# Side-chain swaps in a minibinder against bacterial single-stranded DNA-binding protein

Target, bacterial single-stranded DNA-binding protein: MTLNKMMIIGNLGADPELRYTPSGKAVTNLRVAVNHNFKGADGEWQKETQWFNVEVWDQAAERAAEQLRKGNKVYAEGRLRTREWEGQDGQKRTSVEIRADRVQSLERREPGEGFGGGGMTDVPMETGAPAARPQAAASRPASGDEPFVDVDDIPF

Starting minibinder, 87 residues: SGGDDEELKRLLAKMKAVLAKLKRLQEEGASDEEIEDYIYRFQMYQIQFMIRADDGNHEAEEELNKLNAQFYNIFLRYIRRLMRRRQ

Predicted complex (target, then binder):
């Protein structure tokens, strides 16, 4: 098990973007929104969204692009990478990216499909992703400078 | 950098607290929404750790790896539950 393993559940903010490298390898980019409702320090409920760019390769890339749609709920797991880049306005920005080892749809489907080993194929330790259609979520930047607190009191 | 090391320790402490809460929520049969909220909290701390970590803090990375392994098992159990409901 690699020590750099990031696991997320979120909703696609756009349809998958499939492309092919010059060597003919398939790669699909998924923009995944991870949402969170929490109670702020003032007792008011807040909402945060963290965006991930999930990069899926090979057969899984083609399946993801064919079967996933904007709004679909997915599980993704892989190596986290942060990349710095400069925006058009000259500001430095950090993107949060995952090179996926596994991607799987978490959408409800018609009963009786994909059960057994097949339904769990893309849960950690396996590859490939089935189709899904969850709702998209709003975005917000991440935050998080907090001292030791009880988890029930942690704003986030 | 020294400031980053202290922040990494704070992140690990928050992650440990969230993980303990997640374990209790699963044992108590908490709702999907509540479990997903604490999964999200753990993941945000993972991201903040990875953004701030560069190299050279092996003790913090070792502790993160232990927490990640426990979280992975919790997350896998939760995903398996979601998949069974899809039937």
């Amino acid at each position: 098990m690699t020590l750099n393993k990031m696991m997320i559940i979120g909703n696609l903010g756009a349809d998958p973007e499939l492309r092919y490298t010059p060597s003919g390898k398939a790669v699909t980019n998924l923009r995944v929104a991870v949402n969170h409702n929490f109670k702020g320090a003032d007792g008011e409920w807040q909402k945060e969204t963290q965006w991930f760019n999930v990069e899926v390769w090979d057969q899984a890339a083609e399946r993801a692009a064919e079967q996933l749609r904007k709004g679909n709920k997915v599980y993704a797991e892989g190596r986290l990478r942060t990349r710095e880049w400069e925006g058009q306005d000259g500001q430095k920005r950090t993107s949060v990216e995952i090179r996926a080892d596994r991607v799987q749809s978490l959408e409800r489907r018609e009963p009786g499909e994909g059960f057994g080993g097949g339904g769990m194929t893309d849960v950690p330790m396996e590859t490939g992703a089935p189709a899904a259609r969850p709702q998209a979520a709003a975005s917000r930047p991440a935050s998080g400078d907090e001292p030791f607190v009880d988890v029930d009191d942690i704003p986030f | 950098s020294g400031g980053d090391d202290e922040e990494l320790k704070r992140l690990l402490a928050k992650m440990k607290a969230v993980l303990a809460k997640l374990k209790r929520l699963q044992e108590e049969g908490a709702s999907d929404e509540e479990i997903e909220d604490y999964i999200y909290r753990f993941q945000m701390y993972q991201i903040q750790f990875m953004i701030r970590a560069d190299d050279g803090n092996h003790e913090a990375e070792e502790e993160l790896n232990k927490l990640n392994a426990q979280f992975y098992n919790i997350f896998l159990r939760y995903i398996r539950r979601l998949m069974r409901r899809r039937q």

The site lies mostly on the target's strands. Binder helix 2 covers a hydrophobic patch formed by target Met6, Phe52, Leu80 and Val96 and extends to the more polar His36 and Gln50. Helix 3 runs across target Leu3, Met7, Ile9 and Tyr75 and ends near Leu106.

Nothing here is measured: all structures and effects on binding are computed. Each step modifies the baseline, the best design up to that point.

## The His36 edge and the Leu106 loop

In step 1, Y38A with Y40M is neither a gain nor a loss in predicted binding. Binder Tyr38 has no consistent partner, whereas Tyr40 rests against target Val34 and His36. The variant cannot be placed reliably, so whether methionine replaces those contacts is unknown. The starting design remains the baseline.

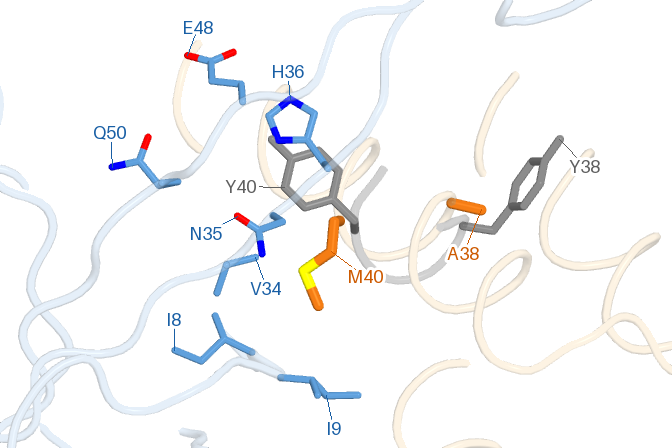
Y40M and Y38A near target Val34, His36 and Gln50, with old side chains gray, new ones orange and target residues blue. Only one of the repeated predictions is pictured each time, with dashes for its possible hydrogen bonds; the text goes by what most predictions agree on, which may be fewer bonds.

Step 2 concerns E7N and R86N: predicted binding holds. Binder Arg86 lies against target Leu106 and Glu107 and hydrogen-bonds to the Glu107 backbone; the shorter Asn86 bonds to the Leu106 backbone instead. As the pose shifts, the previously unengaged binder position 7 grazes target Phe156, and binder Leu11 and Lys14 reach the same tail. These contacts bring no net benefit, and neither swap is kept.

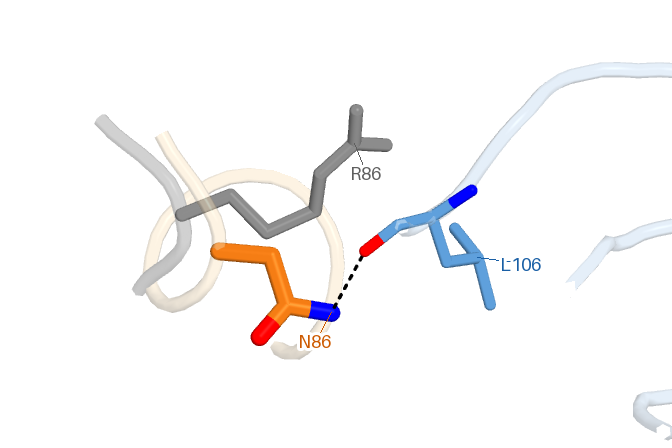
R86N beside target Leu106, with the old binder superposed on the new pose.

## The strand bearing Met7 and Ile9

Introduced in step 3, F71Y and I79V give an improved predicted affinity and enter the baseline. Binder Tyr71 only brushes target Met7, against which phenylalanine packs. Val79 keeps isoleucine's contacts with target Ile9 and Tyr75 and adds Val151. The smaller side chain may let the helix settle differently, but the two contributions cannot be separated.

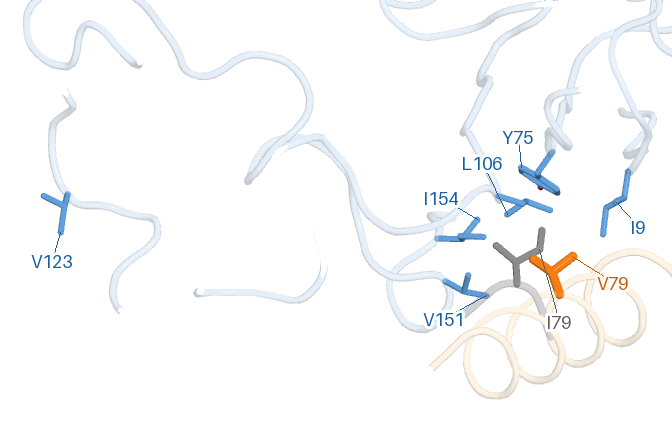
I79V among target Ile9, Tyr75 and Val151.

For step 4, the calculations indicate that D37N, M50A, Y71K and L82S together disfavor complex formation, and all are discarded. In the baseline, binder Asp37 hydrogen-bonds to target His36, Met50 meets target Met1 and Leu80, and Tyr71 and Leu82 skim target Met7 and Ile9, respectively. Loss of hydrophobic surface is a plausible cause, although the variant's placement is too uncertain to show it.

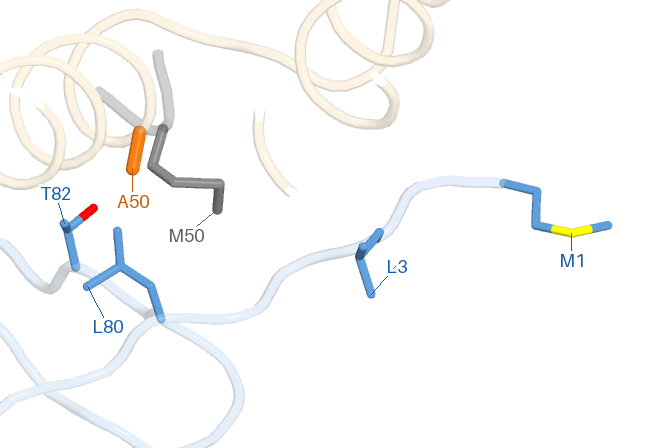
M50A near target Met1, Leu3, Leu80 and Thr82.

In terms of predicted binding, N68L with Y72H, in step 5, improves on the baseline and is carried forward. Binder Leu68 turns a marginal contact with target Leu3 into packing, as suits two aliphatic side chains. His72 retains target Lys5 and Met7 and adds Leu3, but lacks tyrosine's hydrogen bond to the Lys5 backbone, which binder Gln46 now engages. Better coverage of Leu3 may outweigh the losses, including a hydrogen bond from binder Tyr40 to target Glu48.

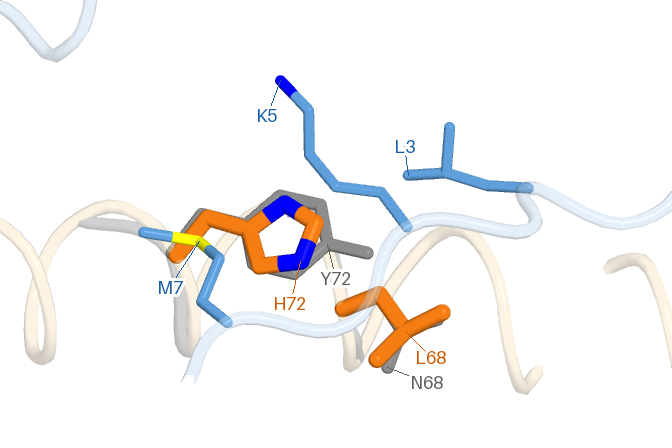
Y72H and N68L against target Leu3, Lys5 and Met7, with the old binder overlaid on the new pose.

## Thr82 and the periphery

Step 6 examines I51A alone: modelled binding improves, and the swap is kept. Binder Ala51 touches target Thr82 just as isoleucine does, but the pose moves. Binder Tyr40 regains its bond to target Glu48, Asn65 meets target Leu3, and Arg86 bonds to the target's Leu106 backbone. Less bulk here probably allows a better fit elsewhere.

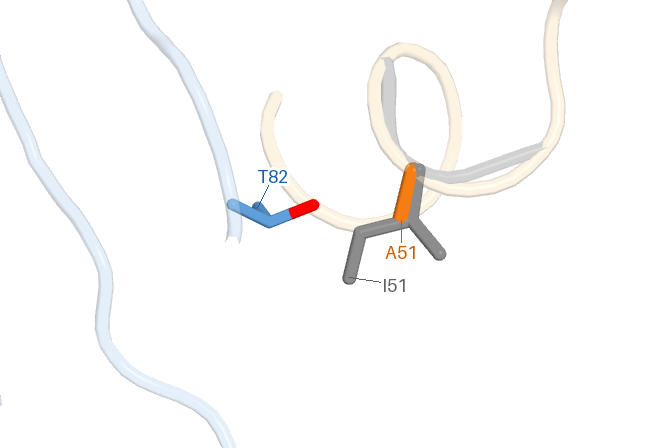
I51A beside target Thr82, with the old binder superposed on the new pose.

Introduced in step 7, E27D and E33M leave the computed affinity conserved and are not adopted. Binder position 27 gives up a faint contact with target Pro141, while position 33, previously free, packs against target Trp45. Binder Arg86 also loses its backbone hydrogen bond. These changes may cancel, or each may matter little.

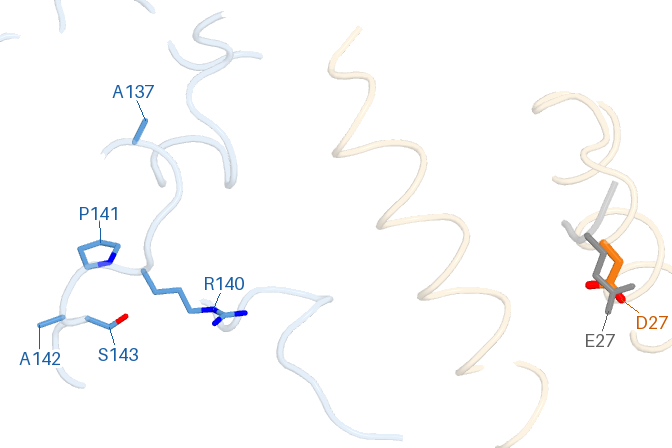
E27D near target Arg140, Pro141 and Ala142.

In step 8, the calculations indicate that E27R with Q87V is neutral toward complex formation, so the baseline stands. Binder Arg27 lacks the light contact with target Pro141, and Val87 lacks those with target Arg108, Glu126 and Thr127. These appear dispensable, as does the bond from binder Tyr40 to target Glu48, which disappears again.

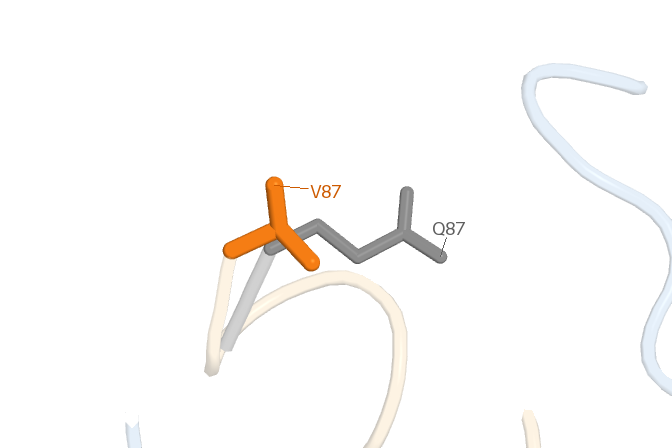
Q87V, with the old binder overlaid on the new pose and no target residue close enough to draw.

## The Met6 patch and the Tyr75 face

In terms of predicted binding, Q46L with R86W, in step 9, is a large setback and is rejected. Binder Leu46 keeps target Met6 and adds Leu80, but cannot reproduce glutamine's hydrogen bond to the Lys5 backbone. Trp86 trades a backbone bond and a like-charge approach to target Lys73 for packing against Leu106 and Arg108. Binder Ile47 also slides from target Met6 and Leu80 to Gln50. Since position 86 tolerates asparagine, losing Gln46 is a reasonable suspect, though tryptophan's bulk could contribute.

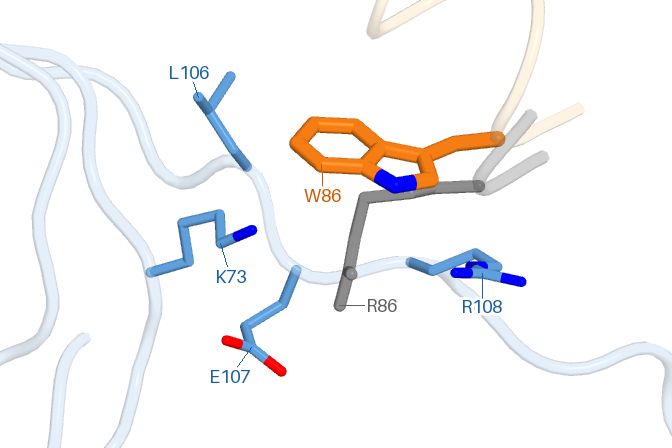
R86W among target Lys73, Leu106, Glu107 and Arg108.

Step 10 concerns L76F and Q87E: predicted binding worsens, and both are dropped. Binder Leu76 contacts target Met7 and Val151, whereas Phe76 reaches Met7, Tyr75, Ile154 and Phe156. Glu87 loses glutamine's glancing contacts. The added packing does not explain the result, and neither swap can be singled out.

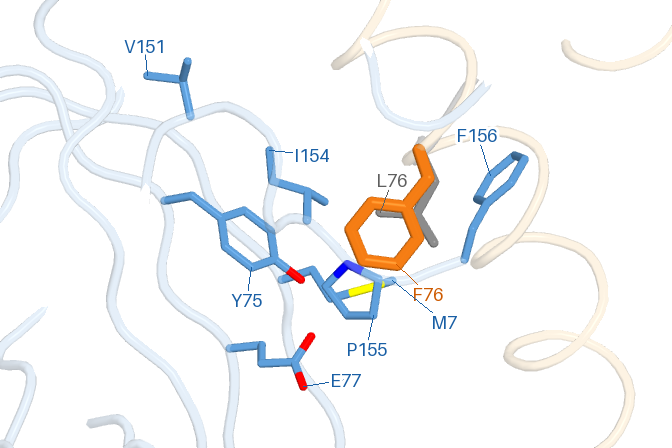
L76F among target Met7, Tyr75, Ile154 and Phe156.

Introduced alone in step 11, M50L compromises the modelled affinity, leaving the baseline unchanged. Both side chains meet target Asn4 and Leu80, but the pose shifts and binder Arg86 loses its bond to target Leu106. That loss is tolerated in step 7, so a likelier cause is that branched leucine fits these surroundings less readily than flexible methionine.

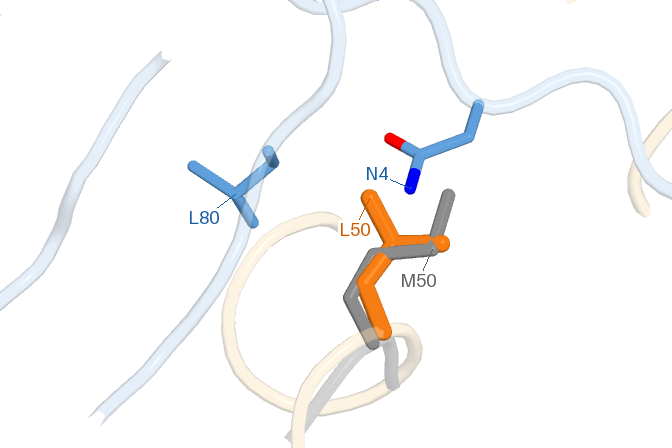
M50L beside target Asn4 and Leu80, with the old binder superposed on the new pose.

For step 12, the calculations indicate that Q43V with F75M favors complex formation, and both join the baseline. Binder Gln43 touches target Met6 and bonds to the Met7 backbone; Val43 instead sits against Ile8 and Phe52, a good nonpolar match. Met75 keeps target Met7, Ile9 and Tyr75 but releases Ile8. In the shifted pose, binder Tyr71 takes over bonding to the Met7 backbone, and binder Glu36 forms a salt bridge with target Lys73. The gain may reflect this whole rearrangement.

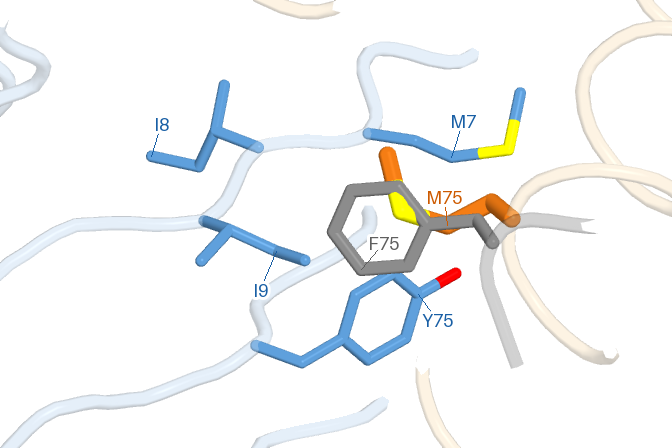
F75M against target Met7, Ile8, Ile9 and Tyr75.

In step 13, V43Y with H58W falls far behind the baseline in predicted binding and is discarded. Binder position 58 has no lasting target contact either way. Tyr43 adds target Met6 and Val34 to Ile8 and Phe52, while binder Asn65 loses a hydrogen bond to the target's Leu3 backbone. The large ring may wedge the helix out of position, although an indirect effect of Trp58 is not excluded.

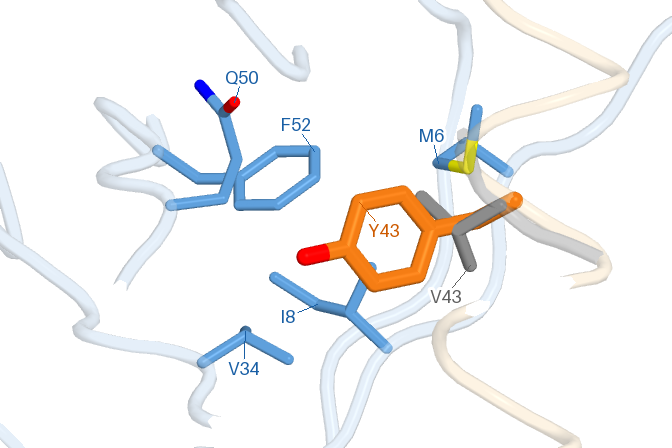
V43Y among target Met6, Ile8, Val34 and Phe52, with the old binder overlaid on the new pose.

Step 14 pairs I47L with M50L: computed binding improves, and both are retained. Binder position 47 moves from target Phe52 to Met6, Gln50 and Leu80, while position 50 moves from Asn4 and Leu80 to Leu3. The contrast with step 11 suggests that context matters, with Leu47 perhaps covering Leu80 and freeing Leu50. However, I47L is untested alone, and the baseline has also changed since then.

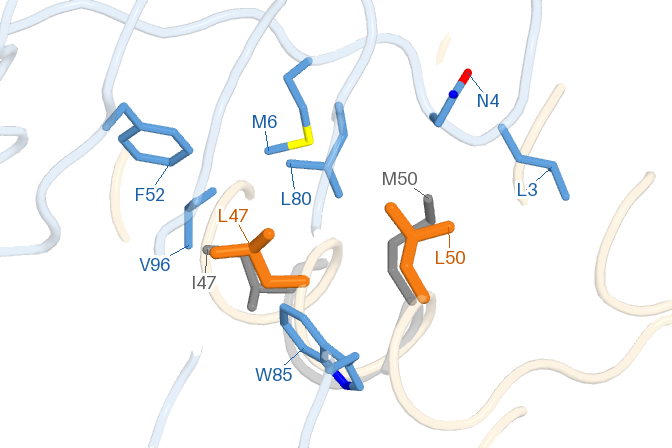
I47L and M50L near target Leu3, Asn4, Met6, Phe52 and Leu80.

## The Asn37 edge and the length of helix 3

Introduced in step 15, D37S, N65E, L76M and L82I give an improved predicted affinity and are kept. Binder Ser37 lightly touches target His36 and Asn37, as aspartate does, and also Asn35; Glu65 preserves the contact with target Leu3. Met76 and Ile82 turn slight contacts into packing against target Tyr75 and Leu106, respectively. Binder Arg41 and Leu47 gain target His36 and Val96. Closer packing plausibly helps, but no swap is isolated.

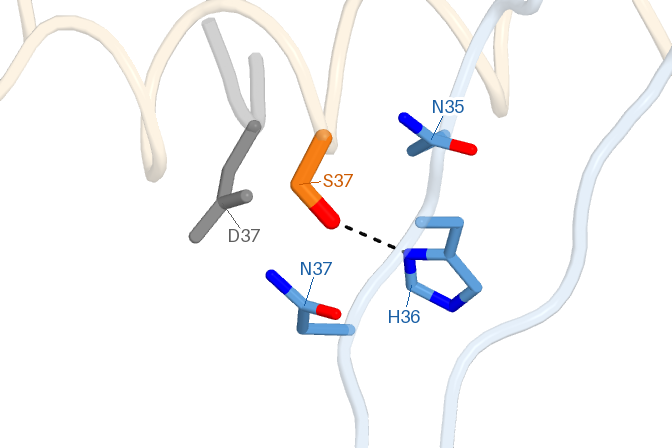
D37S beside target Asn35, His36 and Asn37.

## The interface as a whole

Step 15 yields the best design overall, predicted to bind far better than the start. It carries D37S, Q43V, I47L, M50L, I51A, N65E, N68L, F71Y, Y72H, F75M, L76M, I79V and L82I.

Final sequence: SGGDDEELKRLLAKMKAVLAKLKRLQEEGASDEEIESYIYRFVMYQLQFLARADDGNHEAEEELEKLLAQYHNIMMRYVRRIMRRRQ

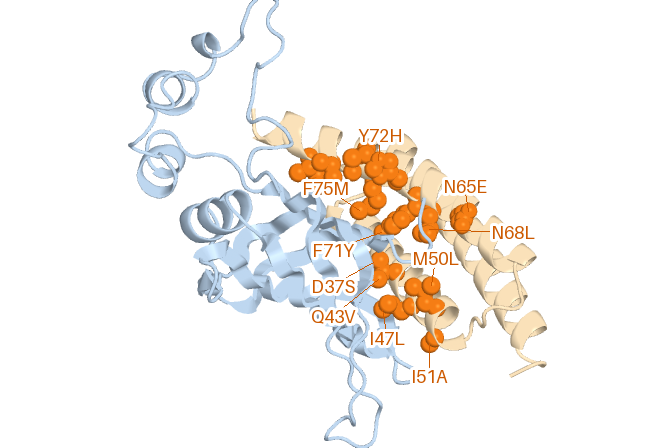
The final complex, with the target pale blue, the binder pale orange and side chains that differ from the start as orange spheres.

The predictions favor modestly sized nonpolar side chains along both helices. On binder helix 2, Val43 meets target Ile8 and Phe52, Leu47 covers Met6, Leu80 and Val96, and position 51 does better small. Binder Leu50 and Leu68 gather around target Leu3. On helix 3, Met75, Met76, Val79 and Ile82 cover the surface from target Met7 through Tyr75 to Leu106.

The favored design also offers hydrogen-bonding groups to the target backbone from Gln46 and Tyr71, an acid at position 36 facing target Lys73, and aromatic Tyr40 against target Val34 and His36. The predictions argue against large rings at binder positions 43 and 76, removing the amide at 46, and stripping hydrophobic surface from 50, 71 and 82, although each warning rests on swaps made in combination.